# Mutating a nanobody against peroxiredoxin

Target, a peroxiredoxin from Pseudomonadota: MNDGGADTAPNPMQLMLSALGACTAITLHMYAGRKQWPLSHVDVDLQLNPEGKPADANQITRSITLHGELDDEQRQRLLQIANACPVHKLLEGKVSIPTALTEAAQA

Starting nanobody, numbered sequentially along the chain: QVQLQESGGGLVQAGGSLRLSCKASGIRDSIWEMTWYRQAPGKERELVALILDGGGTYTVDSVKGRFTISRDNVQNTVYLEMNNLKPEDTAVYYCNAEASETGKEYWGQGTQVTVSS

Predicted structure:
């Protein structure tokens, strides 16, 4: 996602949201392409905890704008398909992150 | 010729589990999307879950966390693992498949799932 004015690297949370946004858009374009549905482009707006962090969990809001001559049934299916992207599934599930130190290869 | 064969339905107590299977036979084209639908008496048919050839899945909110869709590409079979079943899950479950090159849709004849309270 290239929405900033500054050209510094995004912070790590912005990078995570960008990955979800890219995954969403790629998945929607692939699906619509296979169905031969006239999806021209997709805008995905993502915000982390826009109303403050909930006590038990984080919230990512995802607002999707579908551009093209699509009917209501096609739009509803594309909304469902947005939930099928791999990054969405990863973020929605439980994740374990086993962590260890390793030695430097050599000096 | 082309057949989708559902199996695994039956009568189960609330809180129980079932595994539905849908096997595609006679389809020469690749199947890129497989979908489970269900239809309860007096209700419209509704989407339950779908799986894409790349592994992407979607499950409707009412069964999320309880139902899991998966696919065996070697057997050309899709599964619906149904856990913690509730009486409101009672329905005929239908399998749908869409072929990659032709875009043709295929439907199974359905399998009955009945969840008693």
């Amino acid at each position: 996602m290239n929405d900033g004015g500054a050209d510094t690297a995004p912070n790590p949370m912005q990078l995570m949201l960008s990955a979800l946004g890219a995954c969403t858009a790629i998945t929607l374009h692939m699906y619509a392409g296979r169905k031969q549905w006239p999806l021209s482009h997709v805008d995905v707006d993502l915000q982390l905890n826009p109303e403050g962090k909930p006590a038990d969990a984080n919230q990512i809001t995802r607002s999707i704008t579908l551009h093209g001559e699509l009917d209501d049934e096609q739009r509803q299916r594309l909304l469902q398909i947005a939930n099928a992207c791999p990054v969405h599934k990863l973020l929605e599930g439980k994740v374990s992150i086993p962590t260890a130190l390793t030695e430097a290869a050599q000096a | 010729q082309v057949q989708l064969q559902e199996s695994g339905g039956g009568l189960v107590q609330a809180g129980g589990s079932l595994r539905l299977s849908c096997k595609a036979s006679g389809i020469r084209d690749s199947i890129w999307e497989m979908t489970w639908y269900r239809q309860a008496p007096g209700k419209e048919r509704e989407l339950v879950a779908l799986i894409l050839d790349g592994g992407g899945t979607y499950t409707v909110d009412s069964v999320k966390g309880r139902f899991t869709i998966s696919r065996d590409n070697v057997q050309n079979t899709v599964y619906l693992e149904m856990n913690n079943l509730k009486p409101e899950d009672t329905a005929v479950y239908y399998c749908n498949a869409e072929a990659s090159e032709t875009g043709k849709e295929y439907w199974g004849q359905g399998t009955q799932v009945t969840v008693s309270s």

All structures and outcomes here are computed predictions, and none has been tested by experiment.

## Trial 1

Is it beneficial, detrimental or neutral to change the binder's R to S at position 28 (CDR1), L to I at 50 and G to N at 54 (CDR2), and E to R at 101 (CDR3)?

Result: Predicted to be beneficial, so this becomes the running best. I50 keeps leucine's contacts with target R77 and I81, N54 reaches target P86, and binder L52 picks up target I81. Positions 28 and 101 make no lasting contact. Extra nonpolar contact may help, but no single mutation can be credited.

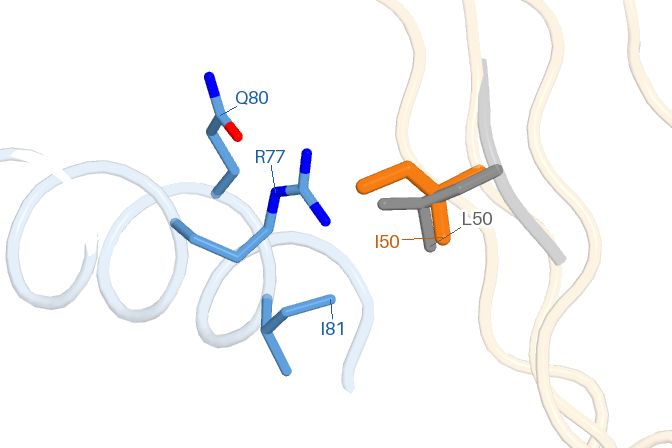
L to I at position 50 near target R77, Q80 and I81, with the old side chain gray, the new one orange and target residues blue. These views use one predicted model apiece and draw its polar contacts as dashes; a bond that most other predictions lack is treated as absent in the text.

## Trial 2

Would G to M at position 56 (CDR2) tighten or loosen the grip?

Result: Tighten it, the prediction says, and M56 is carried forward. Glycine only grazes target A84, whereas methionine rests against target T27 and P86. Binder T57 gains a backbone hydrogen bond to target K89, though the new contacts of L52 and N54 disappear. The flexible, nonpolar side chain probably fills space that glycine leaves empty.

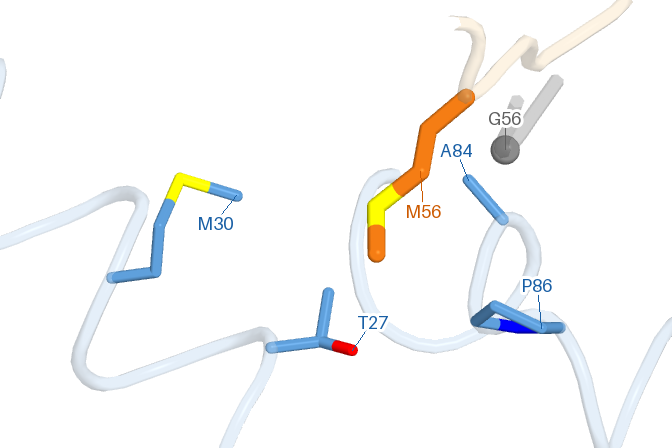
G to M at position 56, with target T27, M30, A84 and P86.

## Trial 3

Do I to L at position 50, D to T at 53 and Y to M at 58, all in CDR2, strengthen, weaken or preserve binding?

Result: They weaken it, by this estimate, and are dropped. T53 loses aspartate's salt bridge to target R34, M58 keeps target Q80 but loses N83, and L50 shifts from target R77 to I81. The lost charge pair is a plausible cause.

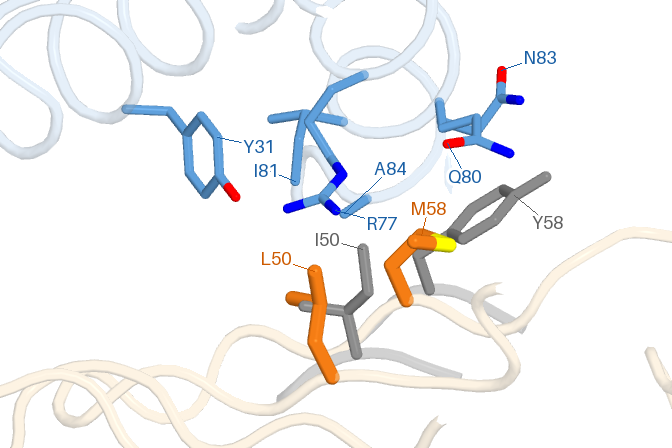
Y to M at position 58 and I to L at 50, with target R77, Q80, I81 and N83.

## Trial 4

Consider W to E at position 32 and E to K at 33 (CDR1), with T to Y at 57 (CDR2). Worth it?

Result: Probably not; binding is predicted to fall sharply. E32 forms salt bridges with target R34 and K35, and Y57 still bonds to target K89. However, K33 loses glutamate's hydrogen bond to target Y31 and salt bridges to K35 and R77. Lysine is likely unwelcome among these positive charges.

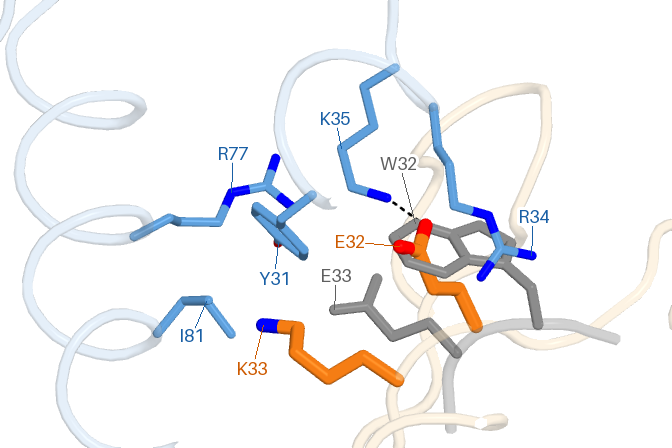
W to E at position 32 and E to K at 33, with target Y31, R34, K35 and R77.

## Trial 5

Which label fits W to S at position 32, T to D at 57 and Y to Q at 58: beneficial, detrimental or neutral?

Result: Detrimental, as modelled. Tryptophan lies across target Y31, R34 and K35, while serine offers only a backbone hydrogen bond to R34. D57 adds a salt bridge to target K89, and Q58 retains target Q80 and N83. The new charge pair may not repay the lost aromatic surface.

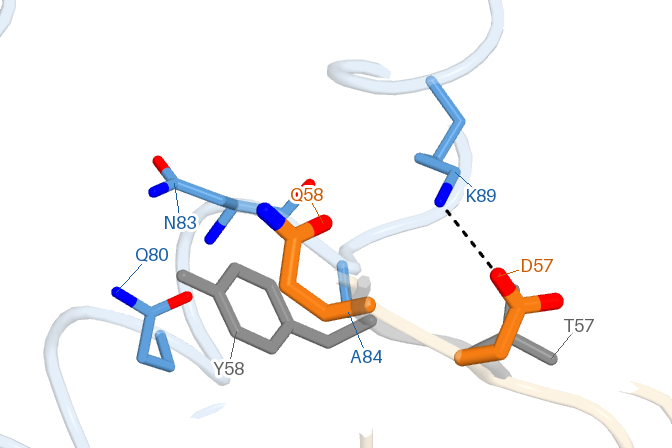
Y to Q at position 58 and T to D at 57, with target Q80, N83 and K89.

## Trial 6

Would M to I at position 56, Y to E at 58 and S to Y at 100 (CDR3) tighten or loosen the grip?

Result: Loosen it, according to the prediction. E58 bonds to target Q80 and pairs with K89, and Y100 leans on target R34. Yet the shorter, branched I56 only brushes the target, and binder T57 loses its hydrogen bonds to target K89. Those losses seem to outweigh the gains.

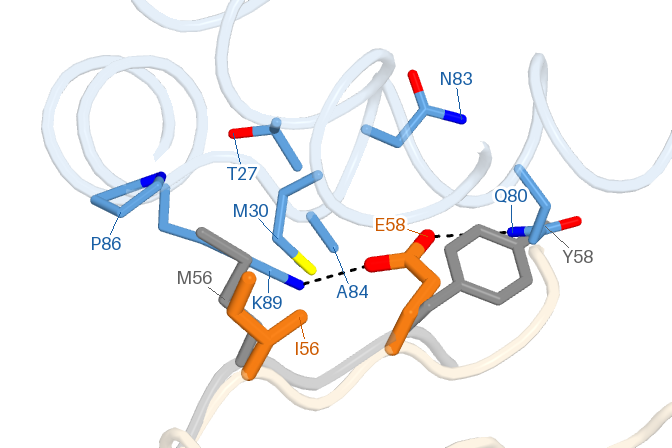
Y to E at position 58 and M to I at 56, with target T27, Q80, P86 and K89.

## Trial 7

What is your estimate for I to Q at position 50: stronger, weaker or unchanged binding?

Result: Much weaker, by this estimate. Q50 hydrogen-bonds to target R77 where isoleucine simply rests against it. Meanwhile, binder E33 loses its salt bridge to that arginine, and framework Y37 its hydrogen bond. This lone mutation suggests that a new polar partner can disrupt a better existing arrangement.

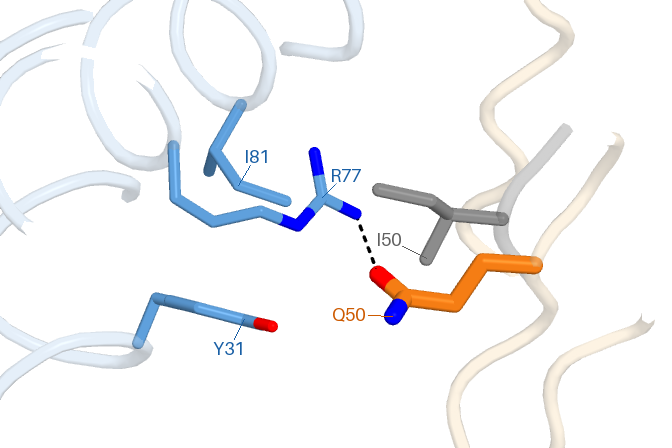
I to Q at position 50, with target Y31, R77 and I81.

## Trial 8

Are W to R at position 32, I to A at 50, T to S at 57 and S to T at 100 worth making?

Result: Probably not; a large drop in binding is predicted. R32 trades tryptophan's broad contact for a hydrogen bond to the backbone of target R34. A50 no longer reaches target R77, S57 keeps only its backbone bond to target K89, and T100 makes no lasting contact. Lost packing probably contributes.

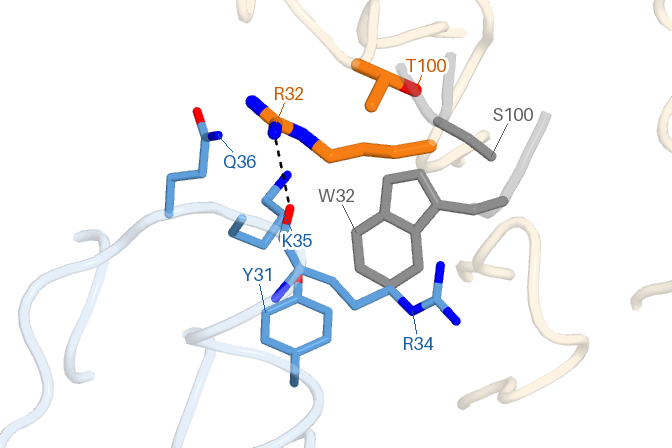
W to R at position 32 and S to T at 100, with target Y31, R34 and K35.

## Trial 9

Choose beneficial, detrimental or neutral: what about L to T at position 52 and Y to V at 58 (CDR2), with E to Q at 98 and S to G at 100 (CDR3)?

Result: Detrimental, in the prediction. T52 largely loses leucine's contact with target Y31, and neutral Q98 replaces a salt bridge to target K35 with a hydrogen bond. Either could cost binding. V58 sits against target Q80, I81 and A84, while G100 stays clear.

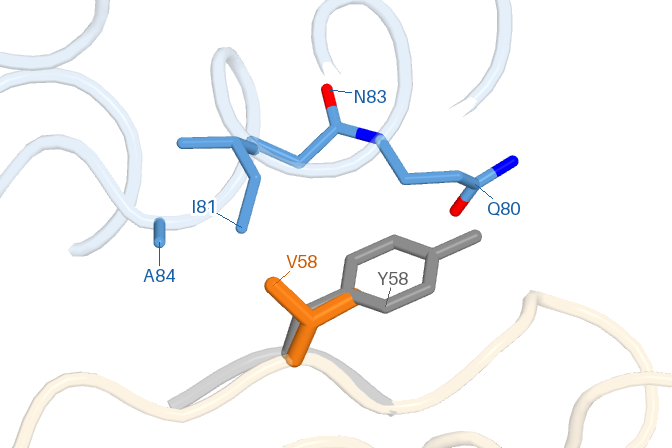
Y to V at position 58, with target Q80, I81, N83 and A84.

## Trial 10

Does the grip tighten or loosen with I to L at position 50, L to F at 52 and Y to R at 58?

Result: It is predicted to loosen greatly. No reliable binding arrangement emerges, so contacts cannot explain the outcome. Phenylalanine might crowd target Y31, and arginine adds positive charge to an already positive face.

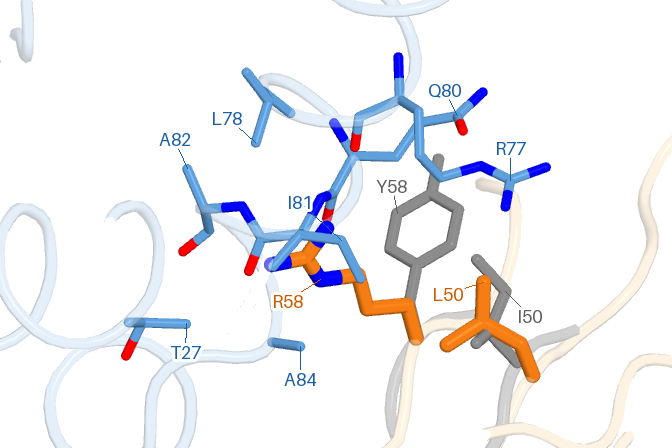
Y to R at position 58 and I to L at 50, laid onto the earlier design's pose near target R77, Q80 and I81.

## Trial 11

Would you expect E to T at position 33, T to N at 57, E to K at 98 and S to G at 100 to strengthen, weaken or preserve binding?

Result: Weaken it severely, by this estimate. The binder's placement is uncertain, leaving no contacts to compare. Removing the glutamates that pair with target K35, and making one a lysine, plausibly turns attraction into repulsion.

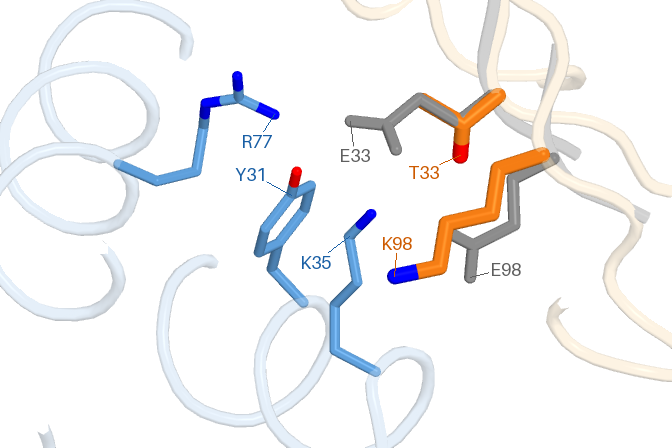
E to T at position 33 and E to K at 98, laid onto the earlier design's pose near target Y31, K35 and R77.

## Trial 12

Take E to H at position 33, D to Y at 53, N to Q at 54 and M to H at 56. Worth it?

Result: Probably not; predicted binding falls steeply. The complex is too uncertain to read. The mutations remove acidic partners of target R34, K35 and R77, along with the methionine beside target P86, and any of these could matter.

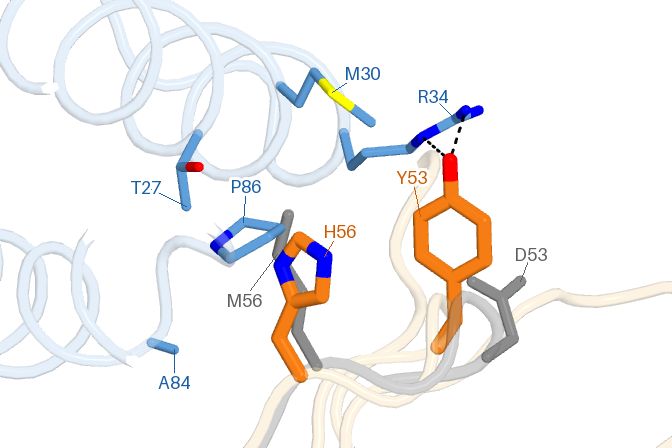
M to H at position 56 and D to Y at 53, with target T27, R34 and P86.

## Trial 13

Is the combination of I to Y at position 50, D to Q at 53, T to L at 57 and Y to S at 58 beneficial, detrimental or neutral?

Result: Predicted to be strongly detrimental. Without a dependable structure, the cause remains open. Tyrosine may be too bulky beside target R77, Q53 lacks the charge to pair with target R34, and L57's side chain cannot hydrogen-bond to target K89.

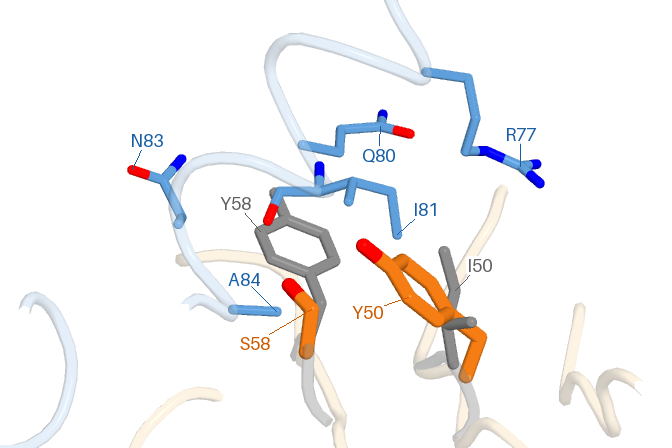
I to Y at position 50 and Y to S at 58, laid onto the earlier design's pose near target R77, Q80 and I81.

## Trial 14

Would I to M at position 50, D to Y at 53, Y to S at 58 and E to Q at 98 tighten or loosen the grip?

Result: Loosen it considerably, as computed. S58 hydrogen-bonds to the side chain and backbone of target Q80, while M50 moves from target R77 to I81. Y53 and Q98 still touch target R34 and K35, respectively, but their missing salt bridges may explain the decline.

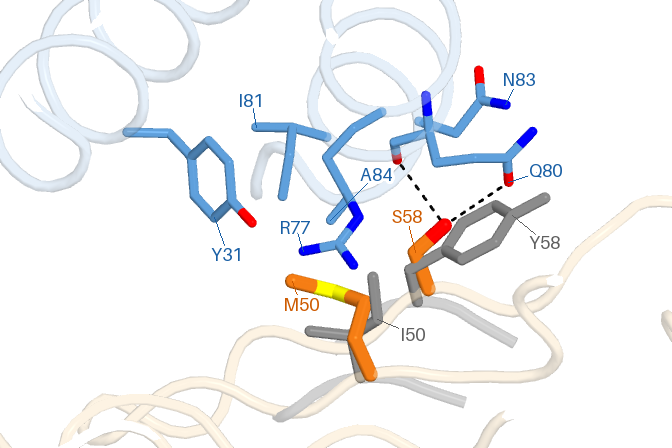
Y to S at position 58 and I to M at 50, with target R77, Q80 and I81.

## Trial 15

Do M to F at position 34 (CDR1), Y to T at 58 and R back to E at 101 strengthen, weaken or preserve binding?

Result: They strengthen it, by this estimate, giving a new running best. T58 gives up target N83 but hydrogen-bonds to Q80's side chain and backbone and touches A84. Binder T35 gains a bond to target R77, and T59 a backbone bond to target Q80.

Serine at 58 bonds similarly in trial 14, but here the binder's salt bridges survive. F34 and E101 make no lasting contact yet could act through shape or overall charge, so threonine cannot take sole credit.

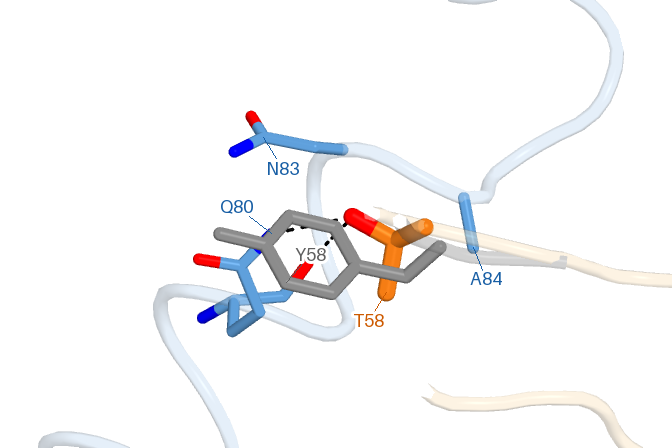
Y to T at position 58, with target Q80, N83 and A84.

## Trial 16

Is it worth changing T to F at position 35 (CDR1), E to Y at 98 and S to A at 100?

Result: Probably not; binding is predicted to fall a long way. F35 touches target R77 without threonine's hydrogen bond, Y98 touches target K35 without glutamate's salt bridge, and A100 stays clear. Binder E33 also loses its salt bridge to target R77. Aromatic bulk appears a poor substitute for these polar partners.

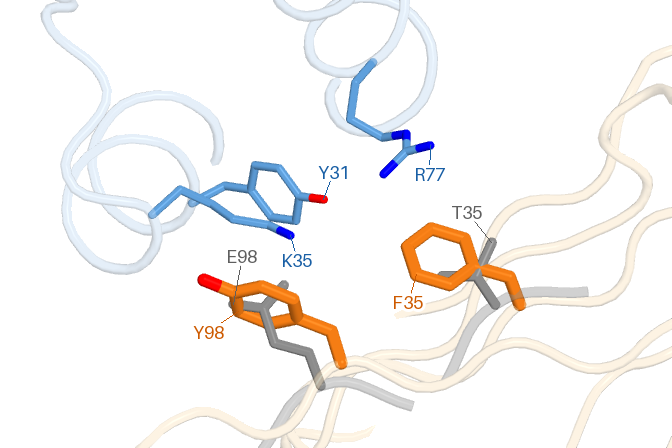
T to F at position 35 and E to Y at 98, with target Y31, K35 and R77.

## What the target wants

The best design overall comes from trial 15: QVQLQESGGGLVQAGGSLRLSCKASGISDSIWEFTWYRQAPGKERELVAIILDNGMTTTVDSVKGRFTISRDNVQNTVYLEMNNLKPEDTAVYYCNAEASETGKEYWGQGTQVTVSS

It carries S28, F34, I50, N54, M56 and T58, and is predicted to bind far better than the starting nanobody, with a confidently modelled interface.

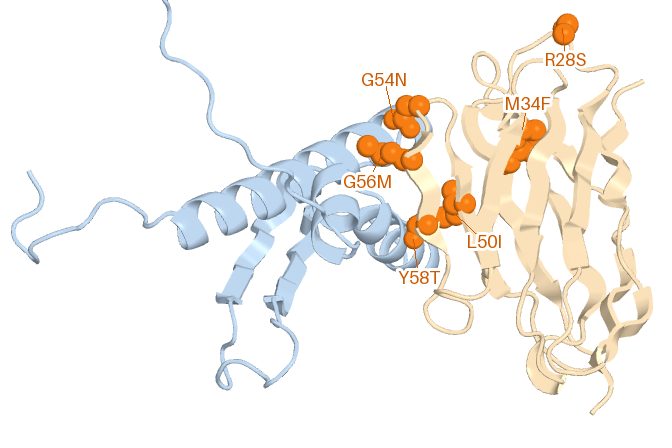
The final complex, with the target pale blue, the binder pale orange and side chains that differ from the start as orange spheres.

The predictions favor acidic partners for the target's positively charged helices: binder E33 for target K35 and R77, D53 for R34, and E98 for K35. Framework K64 supplies the opposite charge for target E92.

They also favor well-fitted nonpolar side chains: binder W32 across target Y31, R34 and K35, I50 against R77 and I81, L52 against Y31, and M56 over T27, M30 and P86. Hydrogen bonds complete the interface, from binder T35 and Y37 to target R77, T57 to K89, and T58 and the T59 backbone to Q80.

Only the methionine at 56 and the glutamine at 50 are tested alone, so the other preferences are less certain. On these predictions, avoid neutralizing or reversing the binder's acidic contacts, replacing W32 or M56, and putting glutamine at position 50, where it appears to disturb the bonds around target R77.